Q: What is the target, and what does the binder start as?

A: The target is a polynucleotide kinase PNKP phosphatase domain-containing protein from Actinomycetes, possibly just one domain of it. The binder is a 94-residue minibinder. Structures and changes in binding alike are predictions, not measurements.

Target sequence: MTSIDPPVTRRQRAVLVDVDGTLAIRGKRSPYDWSRVGEDQPNPAVIELVQTVSAAGRHRIVVMSGRKEQCRQQTEMWLDAQGIEFDDLFLRADHDDRPDHKTKADLYRRFVAPRYEVAFVIDDRDSVVRMWRTVFKLTVCQVADGDF

Starting binder: SDEEEDDRIAFRGLERIRDMRKALYKGKNGRSYLSEEEIRRYIRQLERLAERFSKKPNNEVHQEVVRQAKTEANFFRMFLEELRRRGGGGGGRR

Folding the sequences together gives this model.
């Protein structure tokens, strides 16, 4: 069967996936030690969940993170090392110091909503989960204690 | 509208960038998938994408293409450099 990507004008179904506290366990690394993001410990349960969704072939995997753009290569390498085949990765601009929920809402409006029909979100942080649920009316699988 | 079409074209650009990375993932499982010349071709395509979409510096979707294309071109250059250090495209195998 020859696979042909759908036209850009049709929105594809997607799952939106966070990294820190979701795919990666929050460790003792300083959040400002961007040179060491490649050393993050994976959360095996969340990795398996995302791999299972990906393997079913019904959803694109869109990764969105509060990490700054300067971490892109290390983040991509880390995701690849975990076996996560992602379809997009959107990060916080290097000069963006807004709270995670504001940054992610902006990224969603500009880069995700025009292209994807998001079926559900996998995230952990309370403020972000609340934003997904109340502002965008998205279903969220909150996978960890997110009071931070 | 013309603005919506400009955005659609840019979103296709992002998709092309992702497709190139996906091709490399498959090549990592088999050494015969991406040759050094294929990687160089991707680098040139990414550079052309960055040039094409840099013409509208105030369009945020176009600038996302520019930024991701430049990042991915750099990634492919680093990957190519590593292959060359280990004996170059195919030399270490045959």
């Amino acid at each position: 069967m020859t696979s042909i990507d759908p036209p850009v004008t049709r929105r594809q179904r997607a799952v939106l996936v966070d990294v820190d506290g979701t795919l990666a366990i929050r460790g003792k690394r300083s959040p400002y030690d961007w040179s060491r993001v490649g050393e993050d410990q994976p959360n095996p349960a969340v990795i398996e969940l995302v791999q299972t969704v990906s393997a079913a072939g019904r959803h694109r995997i869109v990764v969105m993170s509060g990490r700054k753009e300067q971490c892109r290569q290390q983040t991509e390498m880390w995701l690849d090392a975990q076996g996560i085949e992602f379809d997009d990765l959107f990060l916080r601009a290097d000069h963006d110091d807004r709270p995670d929920h504001k940054t992610k809402a902006d990224l969603y409006r500009r880069f995700v909503a025009p292209r994807y029909e998001v079926a559900f979100v996998i995230d952990d942080r309370d403020s972000v989960v609340r934003m997904w649920r109340t502002v965008f009316k998205l279903t969220v699988c909150q996978v960890a204690d997110g009071d931070f | 509208s013309d603005e919506e079409e400009d955005d659609r074209i840019a979103f296709r650009g992002l998709e092309r960038i992702r497709d190139m990375r996906k091709a490399l993932y498959k090549g990592k499982n088999g050494r015969s998938y991406l040759s050094e010349e294929e990687i160089r071709r991707y680098i040139r395509q990414l550079e052309r994408l960055a040039e094409r979409f840099s013409k509208k510096p105030n369009n945020e979707v176009h600038q996302e293409v520019v930024r991701q294309a430049k990042t991915e071109a750099n990634f492919f250059r680093m990957f190519l450099e590593e292959l060359r250090r280990r004996g170059g495209g195919g030399g270490g195998r045959r």

Q: How does the starting design sit?

A: It uses helices 1 and 3. From helix 1, F11 rests against target F111, P114 and R115, while R18 and R21 form salt bridges with target E76, K22 with target D87, and K28 with target D80. From helix 3, E60 pairs with target R110, E64 lies against target F111, and Q68 and T71 meet target R72. Each step mutates the best design so far, called the template.

Q: What would you anticipate from K22H+N29H in the binder?

A: An improvement in predicted binding, so the pair joins the template. On helix 1, H22 replaces lysine's salt bridge to target D87 with a hydrogen bond, and H29 grazes target E85, where asparagine has no lasting contact. Binder L14 now meets target R115, while binder R18 leaves target E76 and sits near target R60 and R115. Neither histidine can be credited alone.

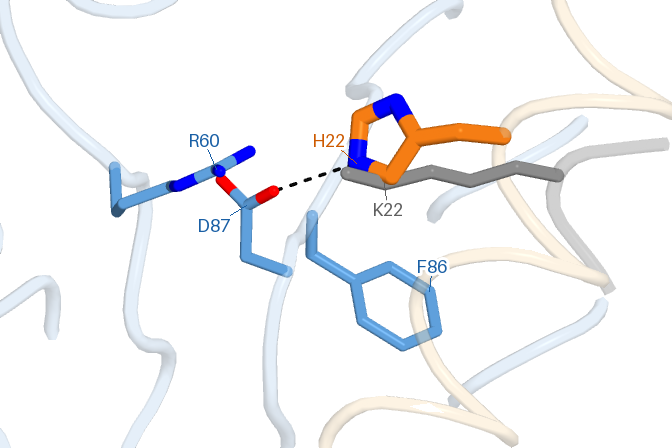
K22H near target R60, F86 and D87, with the old side chain gray, the new one orange and target residues blue. Here and below, any dashes link polar atoms that lie close in one sampled model; a bond that most other predictions lack is treated as absent in the text.

Q: Would L14A+E60Q make it bind any differently from the template?

A: Yes, far more weakly by prediction, with no reliable placement on the target. In the template, L14 on helix 1 lies against target R115, and E60 on helix 3 against target R110. Alanine removes most of a nonpolar side chain and glutamine removes a charge complementary to arginine. Either could be responsible.

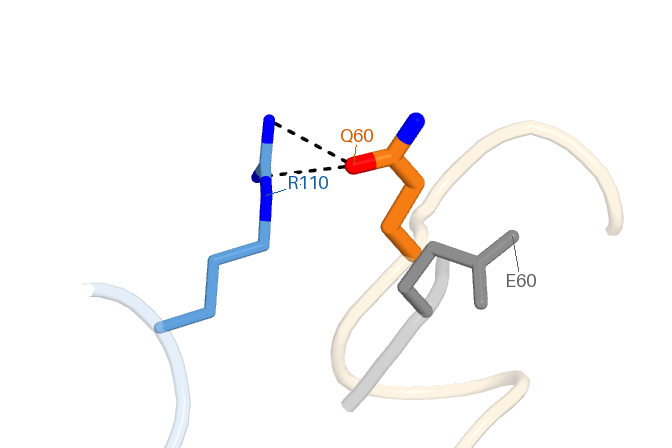
E60Q beside target R110.

Q: Is binding lost with L14I?

A: Yes, predicted binding falls sharply, and the model cannot settle on a bound arrangement. Isoleucine is as large and greasy as leucine but branches closer to the backbone. The contact with target R115 may therefore depend on leucine's shape.

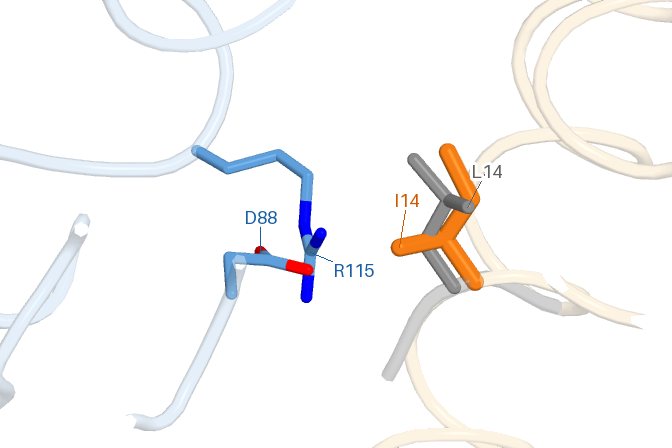
L14I with target D88 and R115.

Q: What is the expected outcome of Q68K relative to the template?

A: Likely much impaired, with no dependable docking. Binder Q68, on helix 3, only brushes target R72, D88, L89 and F90. Such light contacts hardly explain the drop, though a longer, positive side chain near that arginine may be unwelcome.

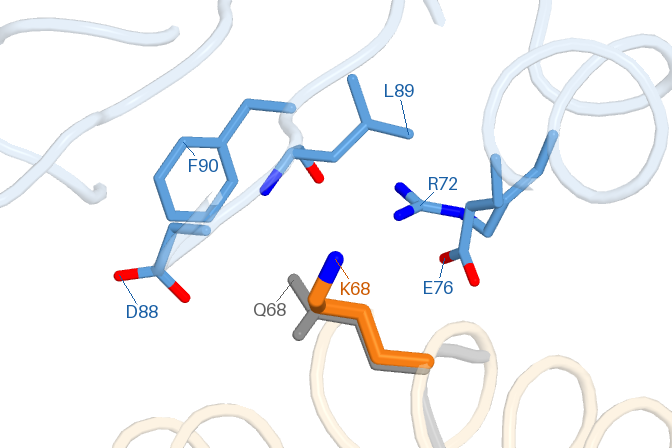
Q68K, laid onto the earlier design's pose, with target R72, E76, D88, L89 and F90.

Q: Does R18K loosen the binder's hold?

A: Yes, the predicted hold is greatly reduced, and its position becomes uncertain. Binder R18 leans on target D87, close to the like charges of target R60 and R115. Lysine keeps the charge but lacks arginine's flat, hydrogen-bonding tip, so positive charge alone seems insufficient here.

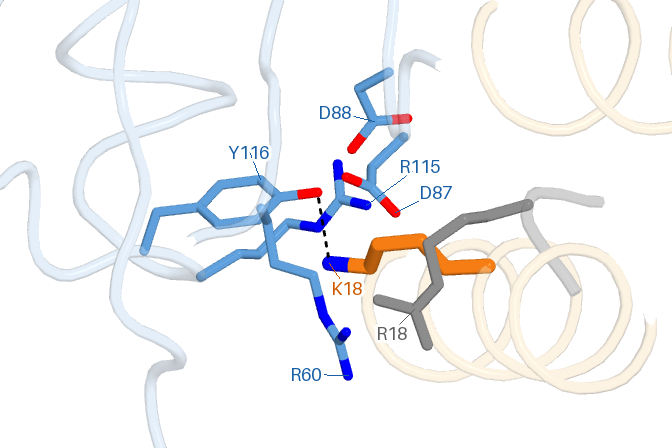
R18K among target R60, D87, D88, R115 and Y116.

Q: What would you anticipate from R21F+E64P?

A: A steep predicted decline, without a convincing complex. In the template, binder R21 pairs with target E76 and touches target F86. Binder E64 pairs with target R72 and lies against target F90 and F111. The mutations remove both salt-bridging groups and put proline, which lacks a backbone NH, inside helix 3. Their shares of the loss cannot be separated.

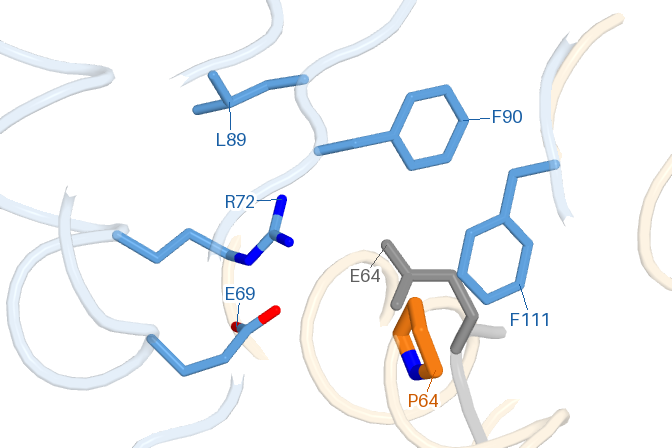
E64P, laid onto the earlier design's pose, with target E69, R72, L89, F90 and F111.

Q: Would F11Y+E60Q change binding?

A: Yes, it is predicted to be far weaker, and no trustworthy pose emerges. Binder F11 sits against target P114 and R115, where tyrosine's added hydroxyl might fit poorly. But E60Q again removes the charge beside target R110, and it appears in both this loss and the one with L14A, so tyrosine may be blameless.

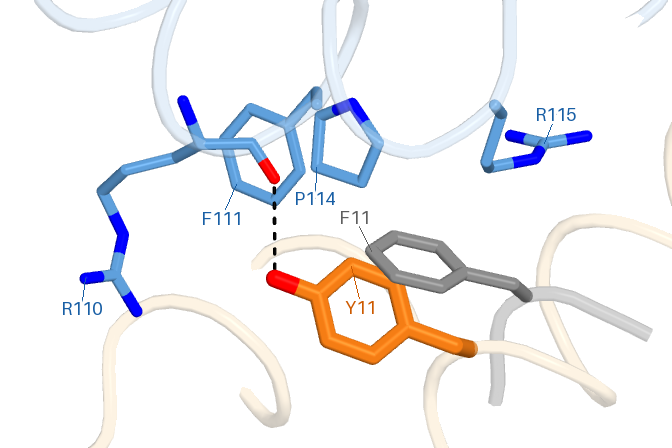
F11Y with target R110, F111, P114 and R115.

Q: Does Y25V+M78I cost any binding?

A: Yes, a great deal in the prediction, which leaves the binder's placement unresolved. In the template, Y25 on helix 1 covers target E85 and hydrogen-bonds to the backbone of target F86, while M78 on helix 3 touches target M77. Both replacements have less reach and suit helices less well, so either might matter.

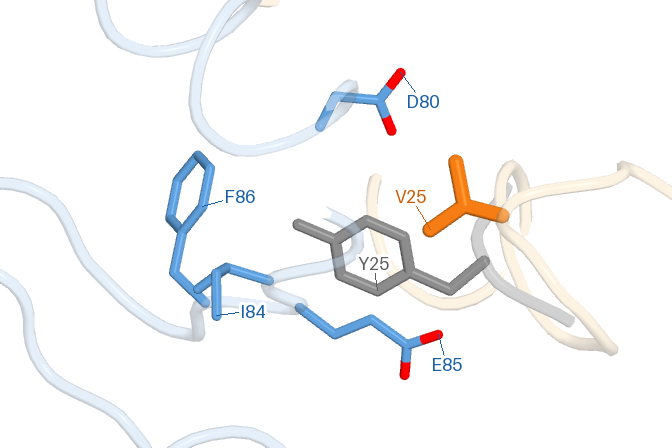
Y25V, laid onto the earlier design's pose, with target D80, I84, E85 and F86.

Q: What is the expected outcome of E15D?

A: Likely much improved, and D15 is carried into the template. On helix 1, glutamate only skims target R115, whereas aspartate forms a salt bridge with it. The charge is unchanged, so the shorter side chain probably positions it better. Binder R31, in a loop, also gains a salt bridge with target E85, although binder Y25 loses its backbone hydrogen bond.

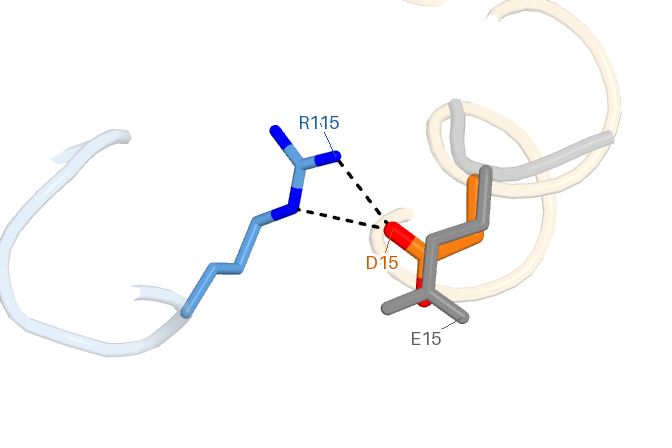
E15D beside target R115.

Q: Does R18Q weaken the hold?

A: No, the predicted hold is about the same, and the template keeps arginine. Glutamine removes the like charge near target R60 and R115 and hydrogen-bonds to target Y116 and the D87 backbone. Binder Y25 and Q68 gain hydrogen bonds too, but binder H22 loses its contacts with target E85 and the F86 backbone. These changes may cancel out.

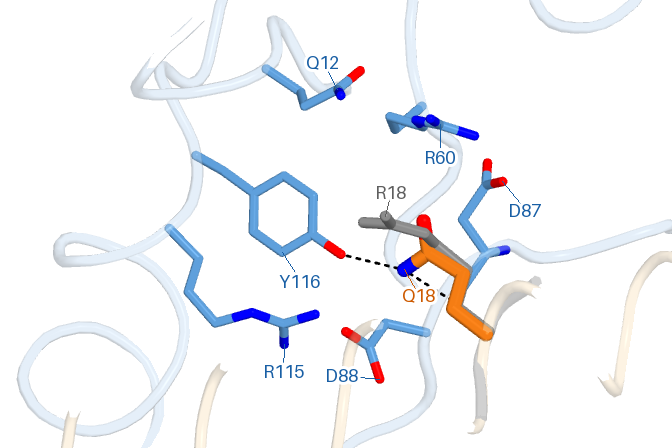
R18Q among target Q12, R60, D87, D88, R115 and Y116.

Q: What would you anticipate from F11N?

A: A decline in predicted binding. Asparagine still touches target R115 but loses target P114, and binder H22 loses its hydrogen bond to the target F86 backbone. A small polar group probably cannot replace phenylalanine's broad nonpolar face against proline.

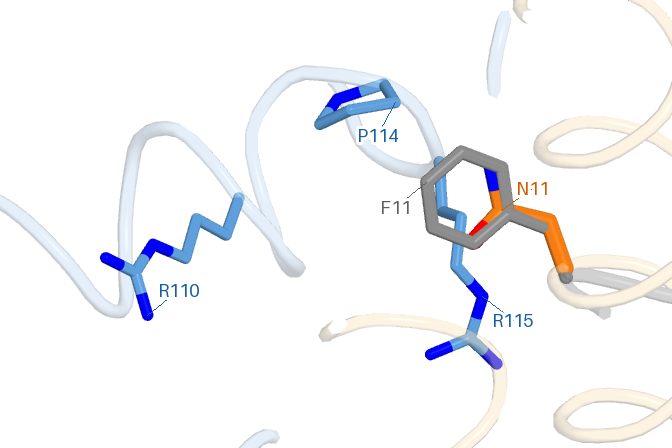
F11N with target R110, P114 and R115.

Q: Would R18H bind any differently from the template?

A: Yes, far more weakly in the prediction. Histidine hydrogen-bonds to target D88, R115 and the D87 backbone, and binder Y25 and Q68 gain bonds as they do with glutamine. Binder H22 suffers the same losses too, but now binder R21 also lets go of the target D87 backbone. That might matter, though the contacts do not fully explain why glutamine is tolerated while histidine and lysine are not.

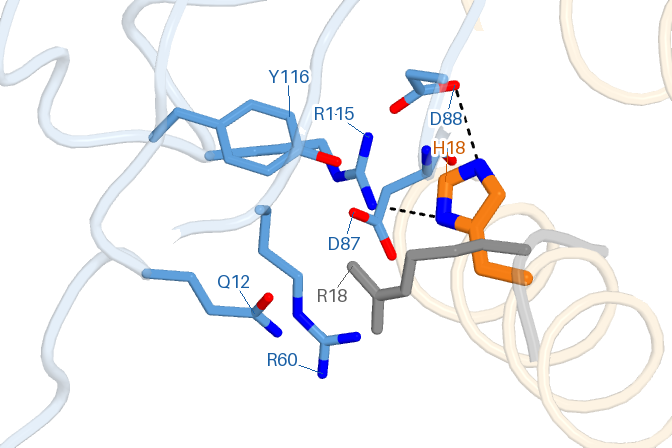
R18H among target Q12, R60, D87, D88, R115 and Y116.

Q: Is binding lost with R21H?

A: Yes, predicted binding drops heavily. In the current template, R21 on helix 1 touches target F86 and hydrogen-bonds to the target D87 backbone. With histidine the binder shifts, and H21 meets target E69 and F111 instead. Binder H22 loses its backbone bond, and binder E60 leaves target R110. Arginine's reach seems to help anchor the pose, which would also fit the loss with R21F+E64P.

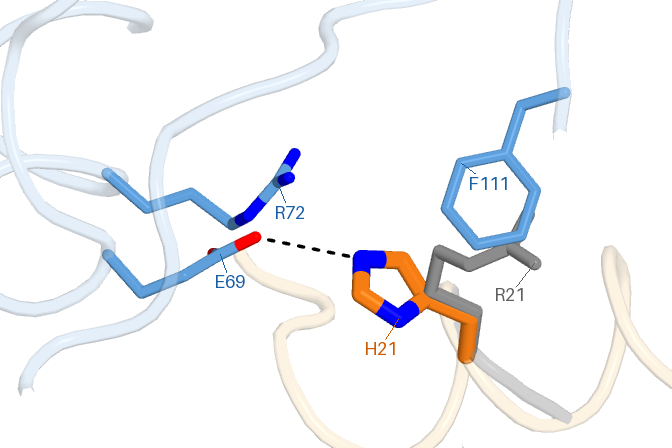
R21H with target E69, R72 and F111, the old binder laid onto the new pose.

Q: What is the expected outcome of E36A?

A: Likely comparable to the template, which stays as it is. Position 36 is on binder helix 2, and neither side chain makes lasting contact with the target. Binder Y25 regains its bond to the target F86 backbone, with no evident benefit.

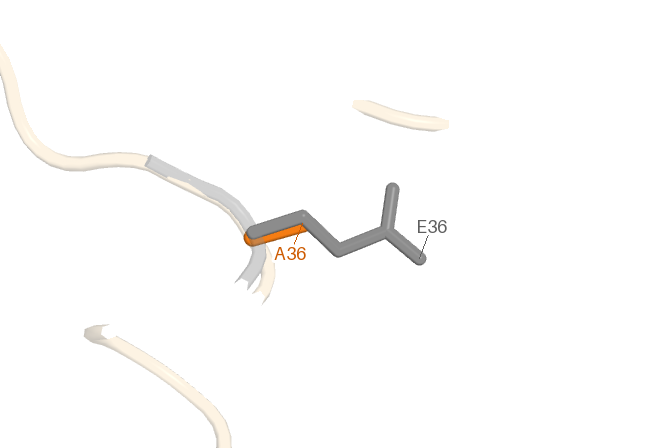
E36A, with no target residue close enough to be drawn.

Q: Does V61P reduce the hold?

A: No, the predicted hold is essentially unaffected, and the template keeps valine. Binder V61 touches target F111, while proline touches both F111 and R110, and the Y25 backbone bond returns again. Proline is probably tolerated because this position lies near the start of helix 3, where its missing NH costs little.

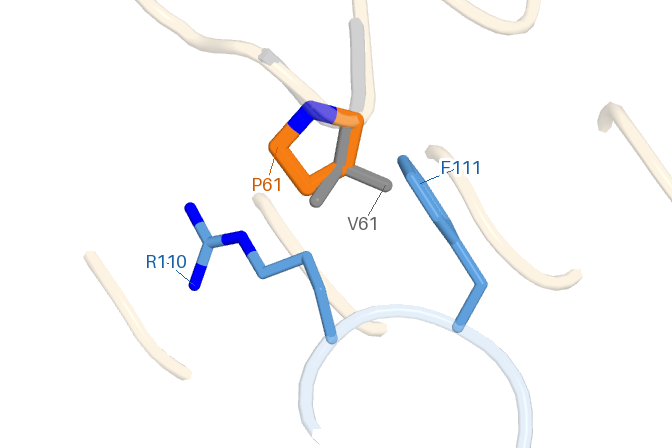
V61P beside target R110 and F111.

Q: What would you anticipate from R18Q+Y25F?

A: Essentially no predicted change, so neither is kept. Binder Q18 again bonds to target Y116 and the D87 backbone, with the same losses at binder H22. Binder F25 retains tyrosine's contact with target E85 and adds target F86. Since R18Q alone scores similarly, the tyrosine hydroxyl appears dispensable, at least alongside Q18.

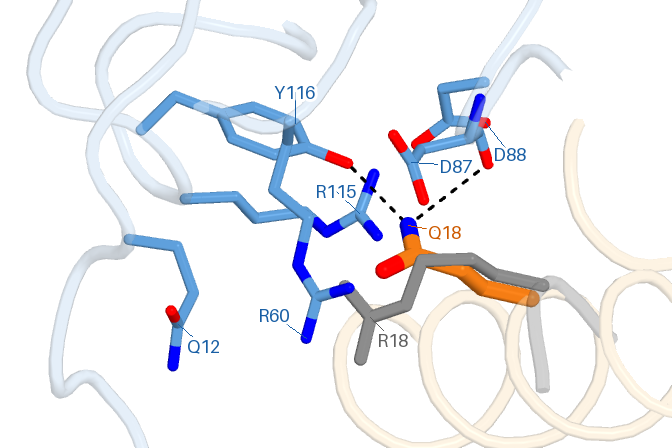
R18Q among target Q12, R60, D87, D88, R115 and Y116.

Q: Which design is best overall?

A: The one carrying E15D+K22H+N29H. It is predicted to bind far better than the start, with a confidently modelled interface.

Final binder: SDEEEDDRIAFRGLDRIRDMRHALYKGKHGRSYLSEEEIRRYIRQLERLAERFSKKPNNEVHQEVVRQAKTEANFFRMFLEELRRRGGGGGGRR

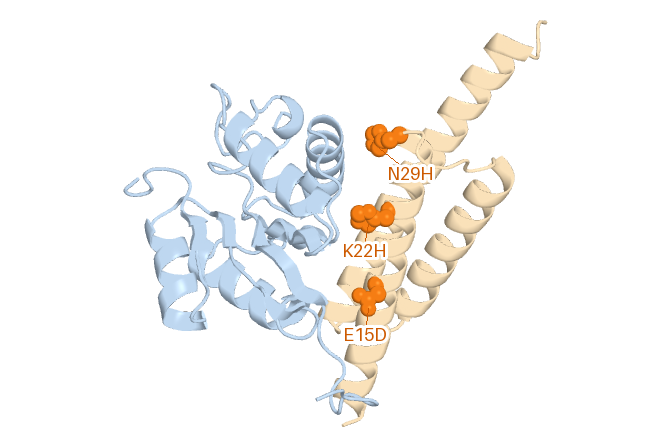
The whole final complex, with the target pale blue, the binder pale orange and the side chains that differ from the start as orange spheres.

Q: What does this target want from a binder?

A: The predictions favor a close fit between helix 1 and two target loops. Against target P114 and R115, they favor phenylalanine at binder position 11, leucine at 14 and the short acid aspartate at 15. Along target E85 to D87, they favor arginine or glutamine at 18, arginine at 21 and an aromatic ring at 25. The histidines at 22 and 29 are supported as a pair, and in the final model they hydrogen-bond to target D87 and D80 respectively. Binder K28 and R31 add salt bridges to target D80 and E85.

On helix 3, the favored design keeps Q68, E60 against target R110, and E64 paired with target R72, although the evidence for both glutamates comes from combined mutations. Binder positions 36 and 61 tolerate the changes tried.

The predictions argue against asparagine at 11, isoleucine at 14, lysine or histidine at 18, histidine at 21 and lysine at 68. They also argue against L14A+E60Q, F11Y+E60Q, R21F+E64P and Y25V+M78I as pairs. At this site, side-chain length and shape appear to matter as much as charge, and extra hydrogen bonds do not by themselves improve predicted binding.